# Mutating a minibinder against RimM

The target is the bacterial ribosome maturation factor RimM.

Target sequence: MTSMGDGEARRLRVGQVVRPHGVEGRLKVKWLAPDVPVVAKALLYLGEGEGAPALQVAAATPMKPPFVLLAVAGCDTFEAADGLRGATLWMAREALPKLEEGAYYVADLLGMRVETVSGAPLGEVAEVIETGAADVYVVRGAGGELLLPAIREVVRRIDPEARRIVVTPLPGMVG

Starting minibinder: MGRARIVDEQDPPQIFYIVMEVLGLLAEREGGFELALKNFENMREAYERYKGRFSPEEAEELERRFEEVRERLEARQ

Computed backbone of the complex, before any changes:
């Protein structure tokens, strides 16, 4: 059975229900993906797994960031909304907007194989650390862990379909 | 859910500033010391190979930042 690439959707966490808003079933949601718009007809899930219930968004109204007000189908009383307090909200990977060139979702980067332009393997992305200027990839491999800044001089290509990152580290940076 | 980006071309000193900021963060977090120490050594070696390309002002600032990170790592030993 081909598990990962054969039509099966990955899910990424996009928010969390804080509490009911009002008495008609609306939800105050902390939105964790500021570059992913929530629109009417978006399909969310109450968990990562295939068995998690789906929530069909009927309306989304911005609040003070990072919050958004959601109306979801079938949730039209305070009691129904209160039952969702604390729930995590997930979206299918393919439903996420395409990012501009050079931008990637962190969840997609984790686990990618990293190699030099000459093909020498360095390991896999274990963590992405955000800084004020650029992110830094922690790459874990046979020789230990390496820090690679996510800048064009170092990261030459990211191939999400092949799950591969090609880098040109500065001399000394890897060893 | 976070997102990451590849930043456009940076001047060589900025590359070192970025990595040194991460080393400082790692030195403070639980379980981060060994990773920070290993990469500090790597970054110091890379800097020595590149320092002739920096202005005296850039080199002085980079040396100051390397010393700050070294002190934080030594405080954790």
């Amino acid at each position: 059975m081909t598990s990962m690439g054969d039509g099966e959707a990955r899910r990424l966490r996009v928010g969390q229900v804080v509490r009911p808003h009002g008495v008609e079933g609306r939800l105050k949601v902390k939105w964790l993906a500021p570059d992913v718009p929530v629109v009417a007809k978006a399909l969310l899930y109450l968990g990562e797994g295939e068995g998690a219930p789906a929530l069909q968004v009927a309306a989304a109204t911005p609040m003070k960031p990072p919050f958004v007000l959601l109306a979801v189908a079938g949730c039209d009383t305070f009691e129904a909304a209160d039952g969702l307090r604390g729930a995590t909200l997930w979206m299918a990977r393919e439903a996420l907007p395409k990012l501009e060139e050079g931008a990637y979702y962190v969840a997609d980067l984790l686990g990618m194989r990293v190699e030099t332009v000459s093909g020498a393997p360095l390991g896999e992305v274990a963590e992405v650390i955000e800084t004020g200027a650029a992110d830094v990839y922690v790459v874990r491999g046979a020789g230990g862990e390496l820090l690679l800044p996510a800048i064009r001089e170092v990261v030459r290509r990211i191939d999400p379909e092949a799950r591969r990152i090609v880098v040109t580290p500065l001399p000394g940076m890897v060893g | 859910m976070g997102r990451a980006r590849i930043v456009d071309e940076q001047d060589p000193p900025q590359i070192f500033y970025i990595v040194m900021e991460v080393l400082g963060l790692l030195a403070e977090r639980e379980g981060g010391f060994e990773l920070a120490l290993k990469n500090f050594e790597n970054m110091r070696e890379a800097y020595e190979r590149y320092k002739g390309r920096f202005s005296p002002e850039e080199a002085e600032e980079l040396e100051r930042r390397f010393e700050e990170v070294r002190e934080r790592l030594e405080a954790r030993q």

Every structure and every effect on binding described here is a computer prediction, not a measurement.

## The helical face

The first variant carries V19M. Val19, in the binder's first helix, rests against target Leu147 and Pro149. The mutation is predicted to boost binding, and the variant becomes the incumbent, the design that later variants are built on and compared with. Met19 keeps both contacts and adds target Val136, probably because its longer, flexible side chain reaches further across this hydrophobic patch.

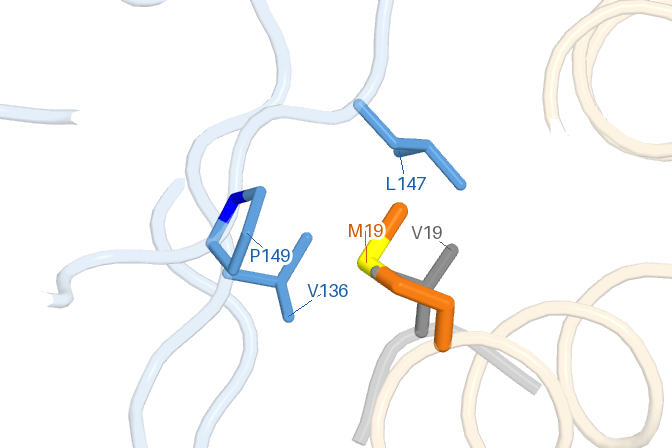
Close-up of V19M with target Val136, Leu147 and Pro149, showing the old side chain in gray, the new one in orange and the target's residues in blue. Each close-up shows one of several predicted models, with close polar atoms joined by dashes; only those that persist from model to model count as bonds in the text.

A46I enlarges an alanine in the second helix that lies against target Gly172. The predicted effect is negative, so Ala46 stays. Ile46 only grazes target Pro171 and Gly172, and binder Gln10 loses contact with target Ile151. A β-branched side chain may fit poorly so close to the target's backbone.

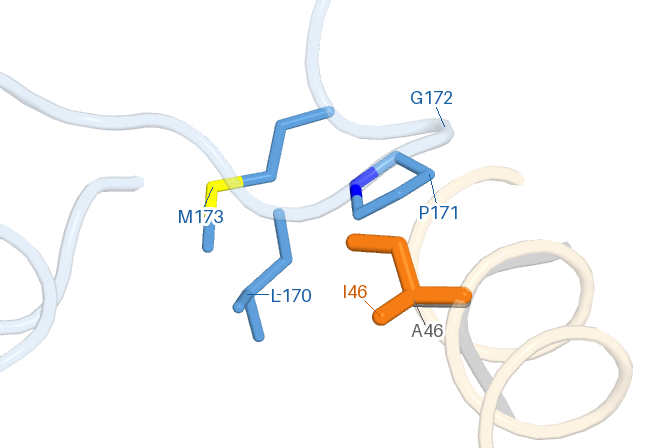
Close-up of A46I with target Leu170, Pro171, Gly172 and Met173.

## The loop after the strand, and the second helix

E9K reverses the charge of a binder loop residue that touches target Glu153. It is predicted to be tolerated, without displacing the incumbent. Lys9 touches the same glutamate but forms no salt bridge, suggesting that charge matters little here.

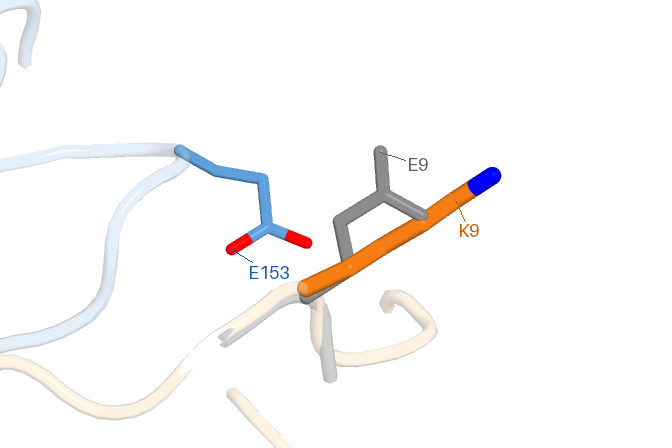
Close-up of E9K with target Glu153.

The next variant combines E9L, at that same contact with Glu153, and R49A, which removes a second-helix arginine lying against target Pro171. Predicted binding is about the same, and neither mutation is kept. Leu9 moves to target Ile151, Ala49 hardly reaches Pro171, and binder Tyr50 gains a hydrogen bond to Glu153 as Gln10 loses one. Neither original side chain seems essential, though gains and losses could be cancelling.

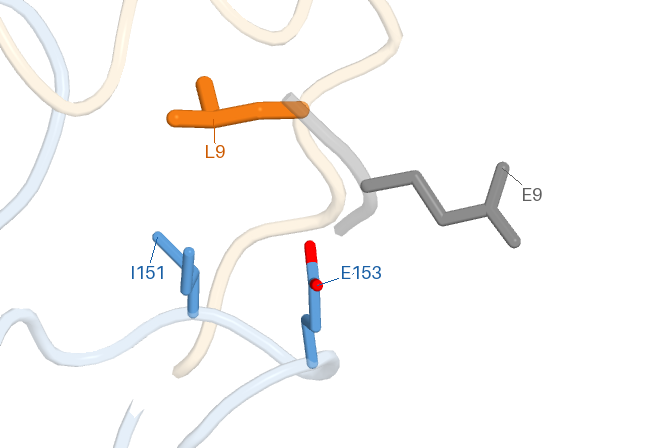
Close-up of E9L with target Ile151 and Glu153.

M43L alters a second-helix methionine that contacts target Met173. The predicted effect is neutral, and the incumbent stands. The shorter Leu43 only brushes Met173, so this contact probably contributes little.

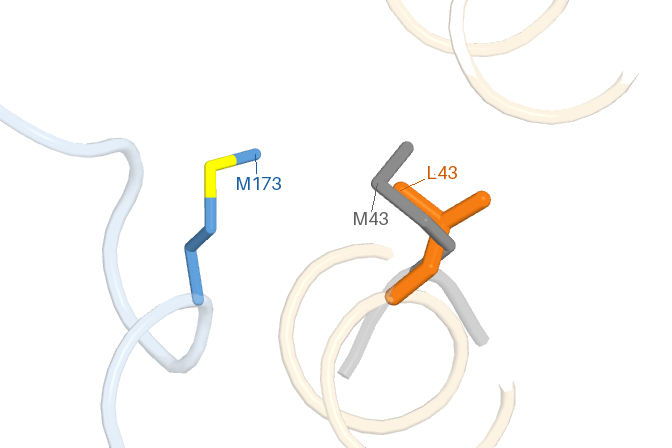
Close-up of M43L with target Met173.

E9Y puts an aromatic ring in place of the glutamate beside target Glu153, while N39I replaces a second-helix asparagine. Asn39 hydrogen-bonds to the backbone of target Glu145 and Leu147 and lies against Leu146 and Leu147. The pair is predicted to be severely damaging and is dropped. No reliable binding arrangement emerges. Isoleucine's side chain cannot make those hydrogen bonds, a plausible cause, but the tyrosine may also be responsible.

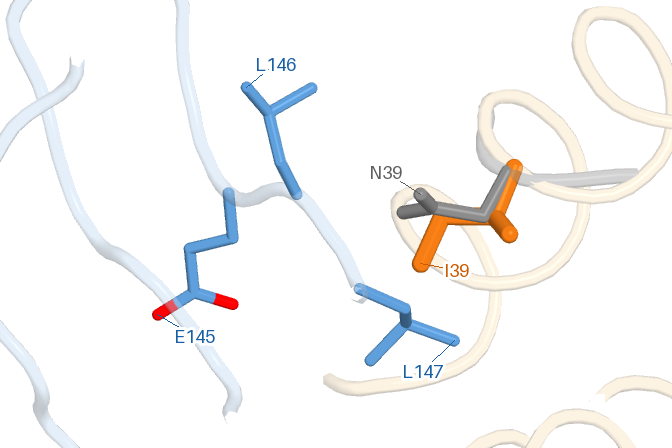
Close-up of N39I with target Glu145, Leu146 and Leu147, the variant laid onto the earlier design's pose.

## The N-terminus and strand

A4M lengthens a binder strand residue whose backbone pairs with target Tyr104, and N39K replaces the asparagine bonded to the backbone of target Glu145 and Leu147. Together they are predicted to destabilize the complex, and the incumbent remains. Met4 keeps the pairing and adds target Leu109, Val128, Asp135, Tyr137 and Ala150. Lys39 turns to the backbone of target Gly172 and Met173, while binder Leu23 and Leu35 lose Leu147. Weaker anchoring of the helices may outweigh the methionine's new contacts, although the two effects cannot be separated.

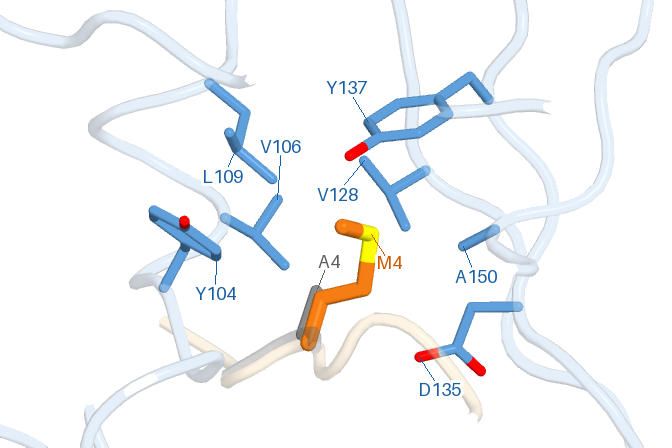
Close-up of A4M with target Tyr104, Val106, Leu109, Val128, Asp135, Tyr137 and Ala150.

G2F adds a side chain just before the strand, where Gly2 offers only a backbone hydrogen bond to target Val106. This is predicted to be advantageous, making the variant the new incumbent. Phe2 keeps the bond and settles among target Leu12, Val14, Leu32, Ala33, Val36, Leu96 and Tyr105. Binder Met1, which occupied part of that pocket, moves to target Val106, Val128 and Glu130. Burying a large ring in a hydrophobic pocket is the likely source of the gain.

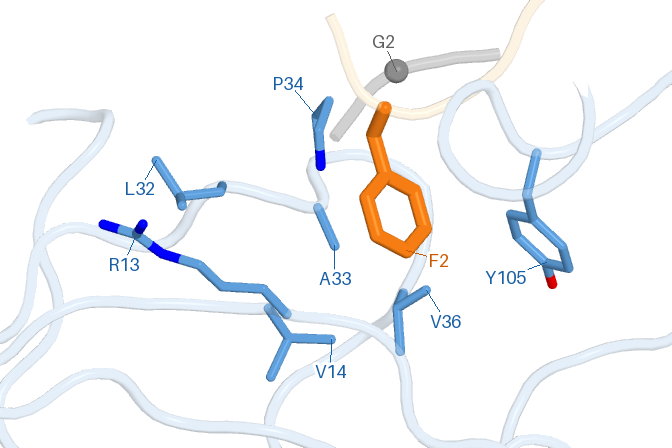
Close-up of G2F with target Arg13, Val14, Leu32, Ala33, Pro34, Val36 and Tyr105.

F2M exchanges that pocket-filling ring for methionine, and E9Y again replaces the glutamate next to target Glu153. The combination is predicted to diminish binding sharply and is discarded. Met2 retains the backbone bond but touches only Leu12, Ala33 and Tyr105 in the pocket, while Tyr9 lies against target Ala133 and Ile151. An underfilled pocket would explain the loss. However, both variants containing E9Y fare very poorly, so the tyrosine is also suspect.

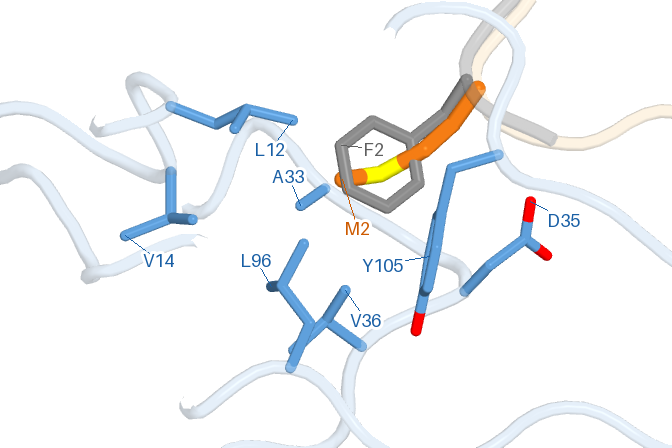
Close-up of F2M with target Leu12, Val14, Ala33, Asp35, Val36, Leu96 and Tyr105.

V7I and V22F enlarge two binder valines. Val7, in the strand, touches target Ala134 and Ile151 and makes backbone bonds to Ala150 and Arg152. Val22, in the first helix, contacts target Ile129, Val136 and Leu147. The predicted effect is strongly negative, and both valines stay. Ile7 preserves its contacts, whereas Phe22 trades Ile129 for Thr131, and binder Met19 loses Val136. This hints that the ring crowds the helical face, though neither mutation is tested alone.

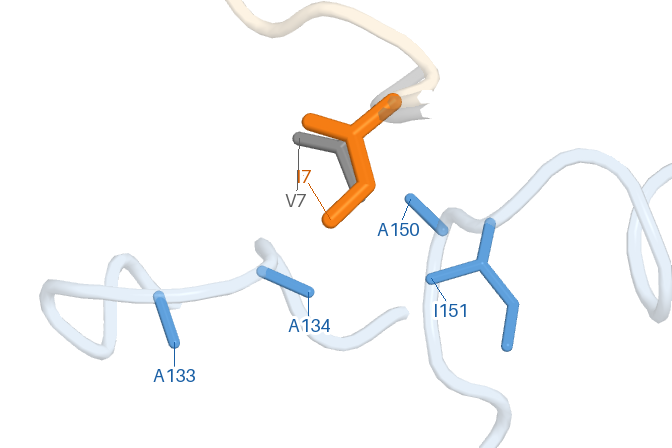
Close-up of V7I with target Ala133, Ala134, Ala150 and Ile151.

I6S comes with N39E. In the strand, Ile6 makes a backbone bond to target Gly102 and nestles among Ala150, Ile151, Arg152, Val155 and Ile158, while Asn39 holds the backbone of target Glu145 and Leu147. This variant is predicted to diminish binding and is set aside. The binder shifts on the target, with Ser6 scarcely reaching Gly102 and Ala150, and Glu39 moving to target Gly172, Met173 and Val174. Losing either the hydrophobic anchor or the polar one could account for the result.

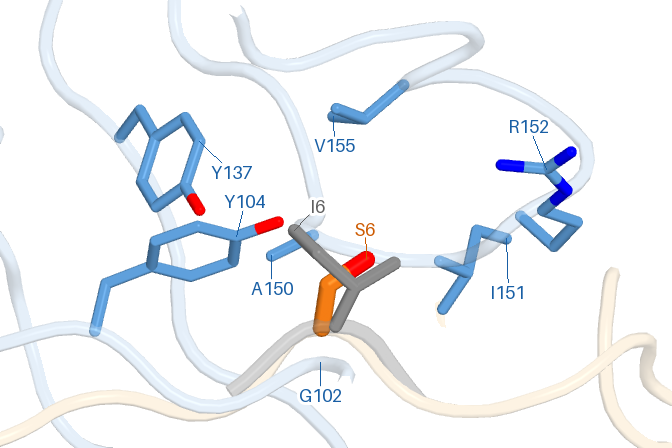
Close-up of I6S with target Gly102, Tyr104, Tyr137, Ala150, Ile151, Arg152 and Val155.

## Beside the target's C-terminal loop

R49F replaces the arginine lying on target Pro171 and Gly172. The swap is predicted to be tolerated but is not carried forward. Phe49 touches only Pro171. Together with the earlier alanine variant, this suggests a permissive position at the rim of the interface.

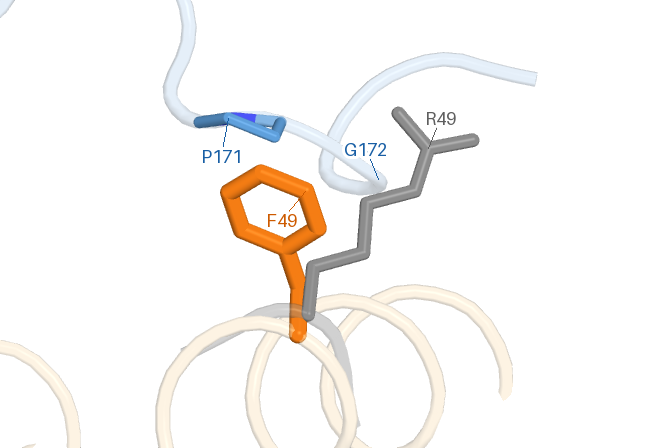
Close-up of R49F with target Pro171 and Gly172.

A46I returns, now on the incumbent with Phe2, where Ala46 still lies against target Gly172. It is again predicted to be damaging and is rejected. Ile46 does contact Gly172, but binder Asn39 loses its bond to target Glu145, Met19 loses Val136, and Val22 loses Leu147. The extra bulk may nudge both helices out of position.

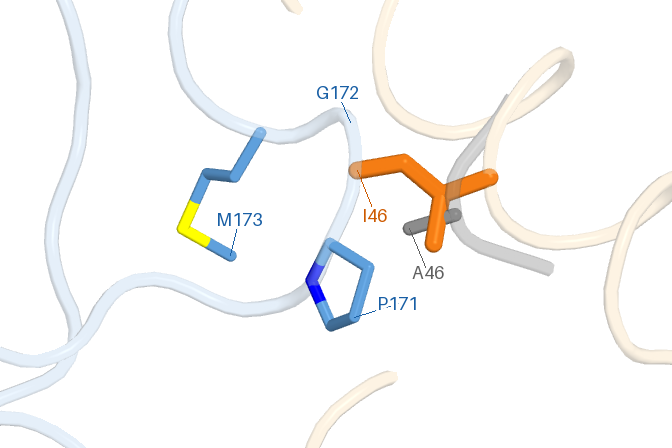
Close-up of A46I with target Pro171, Gly172 and Met173.

## The strand and the first helix

R5K changes a strand arginine that touches target Ala103 and bonds through its backbone to Asp135. With it, E9P replaces the glutamate near target Glu153. The pair is predicted to destabilize the complex, leaving the incumbent in place. Lys5 keeps both interactions, and Pro9 moves to target Ile151. Binder Tyr50 and Arg53 gain polar contacts with Glu153, but Gln10 loses its own, and binder Leu35 leaves target Val138 and Leu147. Proline may constrain the loop unfavorably, though R5K cannot be ruled out.

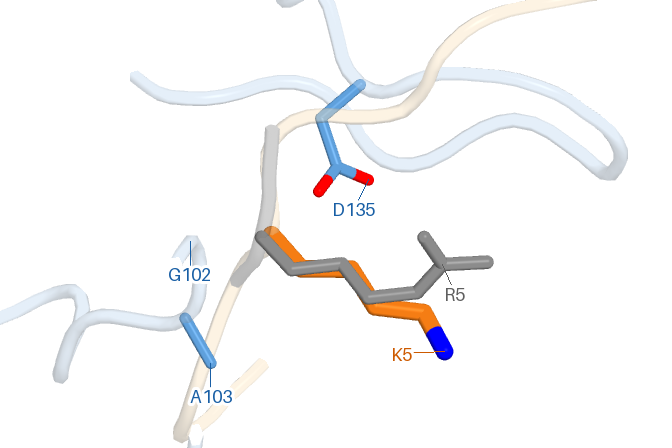
Close-up of R5K with target Gly102, Ala103 and Asp135.

L26W enlarges a first-helix leucine that contacts target Ile129 and Leu147. The predicted effect is negative, so the leucine is retained. Trp26 leaves Ile129 to lie along target Glu145, Leu146 and Leu147, hydrogen-bonding to the Glu145 backbone. Binder Ile18 loses target Ala134, and Leu35 loses Val138. The indole seems too large for the space the leucine fills.

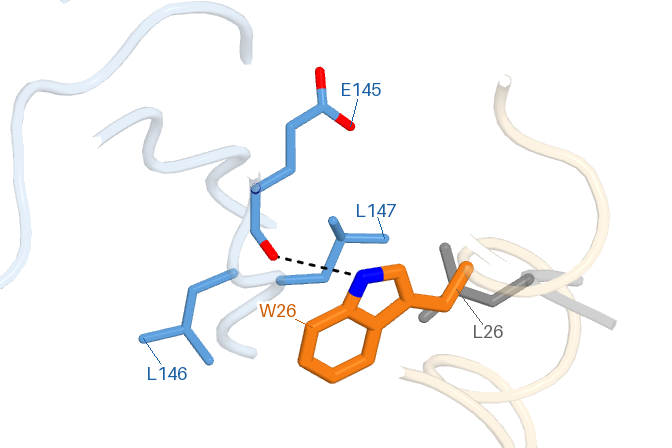
Close-up of L26W with target Glu145, Leu146 and Leu147, the old binder laid onto the new pose.

R3I and I6V both alter the strand. Arg3 lies against target Asp35, Leu99 and Tyr105 and forms salt bridges with Asp35 and Glu100, while Ile6 sits in the pocket around target Ile151 and Val155. The variant is predicted to stabilize the complex and takes over as incumbent. Ile3 keeps the packing but gives up the salt bridges. Val6 preserves the backbone bond to target Gly102, gaining Tyr104 and losing Ile158. Isoleucine's preference for strands or a better fit of valine might help, but the contacts do not show which mutation matters.

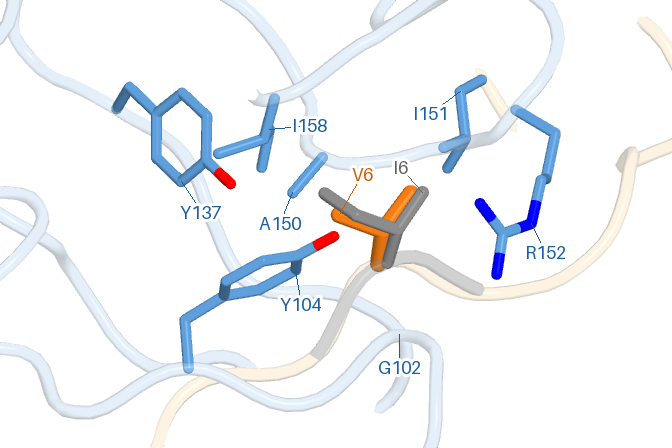
Close-up of I6V with target Gly102, Tyr104, Tyr137, Ala150, Ile151, Arg152 and Ile158.

L25K puts a positive charge in the first helix, where Leu25 only skims target Glu130. It is predicted to diminish binding and is not kept. Lys25 bonds to the backbone of Glu130 without forming a salt bridge. Meanwhile, binder Phe16 loses target Leu170, Leu35 loses Leu147, and Asn39 loses its bond to Glu145. The new hydrogen bond apparently does not make up for these losses.

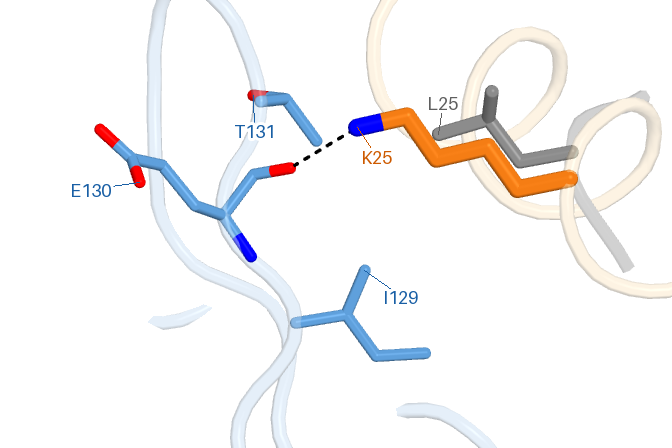
Close-up of L25K with target Ile129, Glu130 and Thr131.

M1L changes the binder's N-terminal residue, which touches target Val106, Val128, Glu130 and Asp135. This mutation is predicted to be damaging, and Met1 stays. Leu1 no longer reaches Asp135, and binder Met43 loses target Met173. Methionine's reach may matter, but these small changes explain the outcome only weakly.

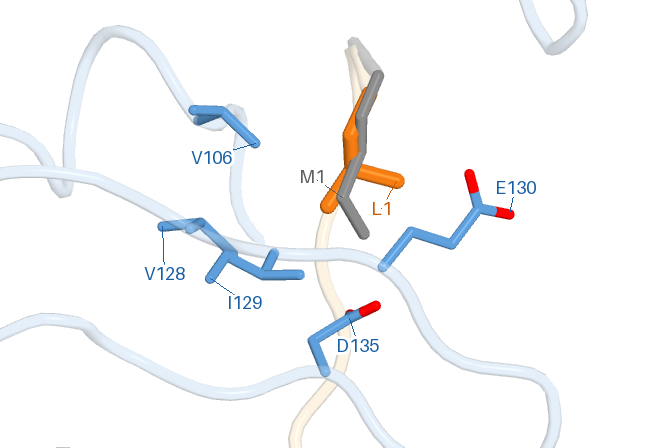
Close-up of M1L with target Val106, Val128, Ile129, Glu130 and Asp135.

## The resulting interface

The best design carries G2F, R3I, I6V and V19M. It is predicted to bind far better than the starting minibinder, with a confidently modelled interface.

Final sequence: MFIARVVDEQDPPQIFYIMMEVLGLLAEREGGFELALKNFENMREAYERYKGRFSPEEAEELERRFEEVRERLEARQ

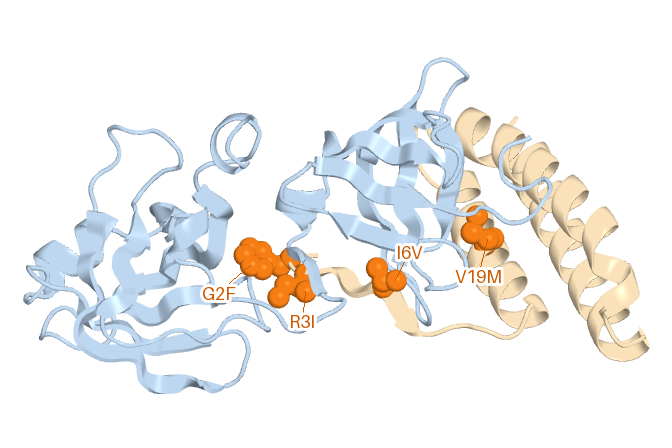
The whole final complex, with the target in pale blue, the binder in pale orange and the side chains that differ from the start as orange spheres.

Against RimM, the predictions favor an extended N-terminal segment whose backbone bonds to target Gly102, Tyr104, Val106, Ala150 and Arg152. Along it, they favor methionine at binder position 1, a large aromatic at position 2 to fill the pocket around target Val14 and Tyr105, and branched hydrophobic residues at positions 3, 6 and 7. The salt bridges at position 3 appear dispensable.

On the helices, they favor aliphatic side chains over target Ile129, Val136 and Leu147: methionine at binder position 19, valine at 22, and leucine at 26 and 35. Asn39 looks worth keeping for its bonds to the target's backbone, since every variant replacing it is predicted to bind worse, though each also carries a second mutation. Position 46 appears to need a small residue against target Gly172, whereas positions 9, 43 and 49 accept some substitutions with no predicted gain.

The predictions argue against isoleucine at binder position 46, tryptophan at 26, lysine at 25 and leucine at 1. With less certainty, because they appear only in pairs, they also disfavor methionine at 2, serine at 6, tyrosine or proline at 9, and phenylalanine at 22. Added bulk is favored where it fills hydrophobic space and leaves the helices seated on the target.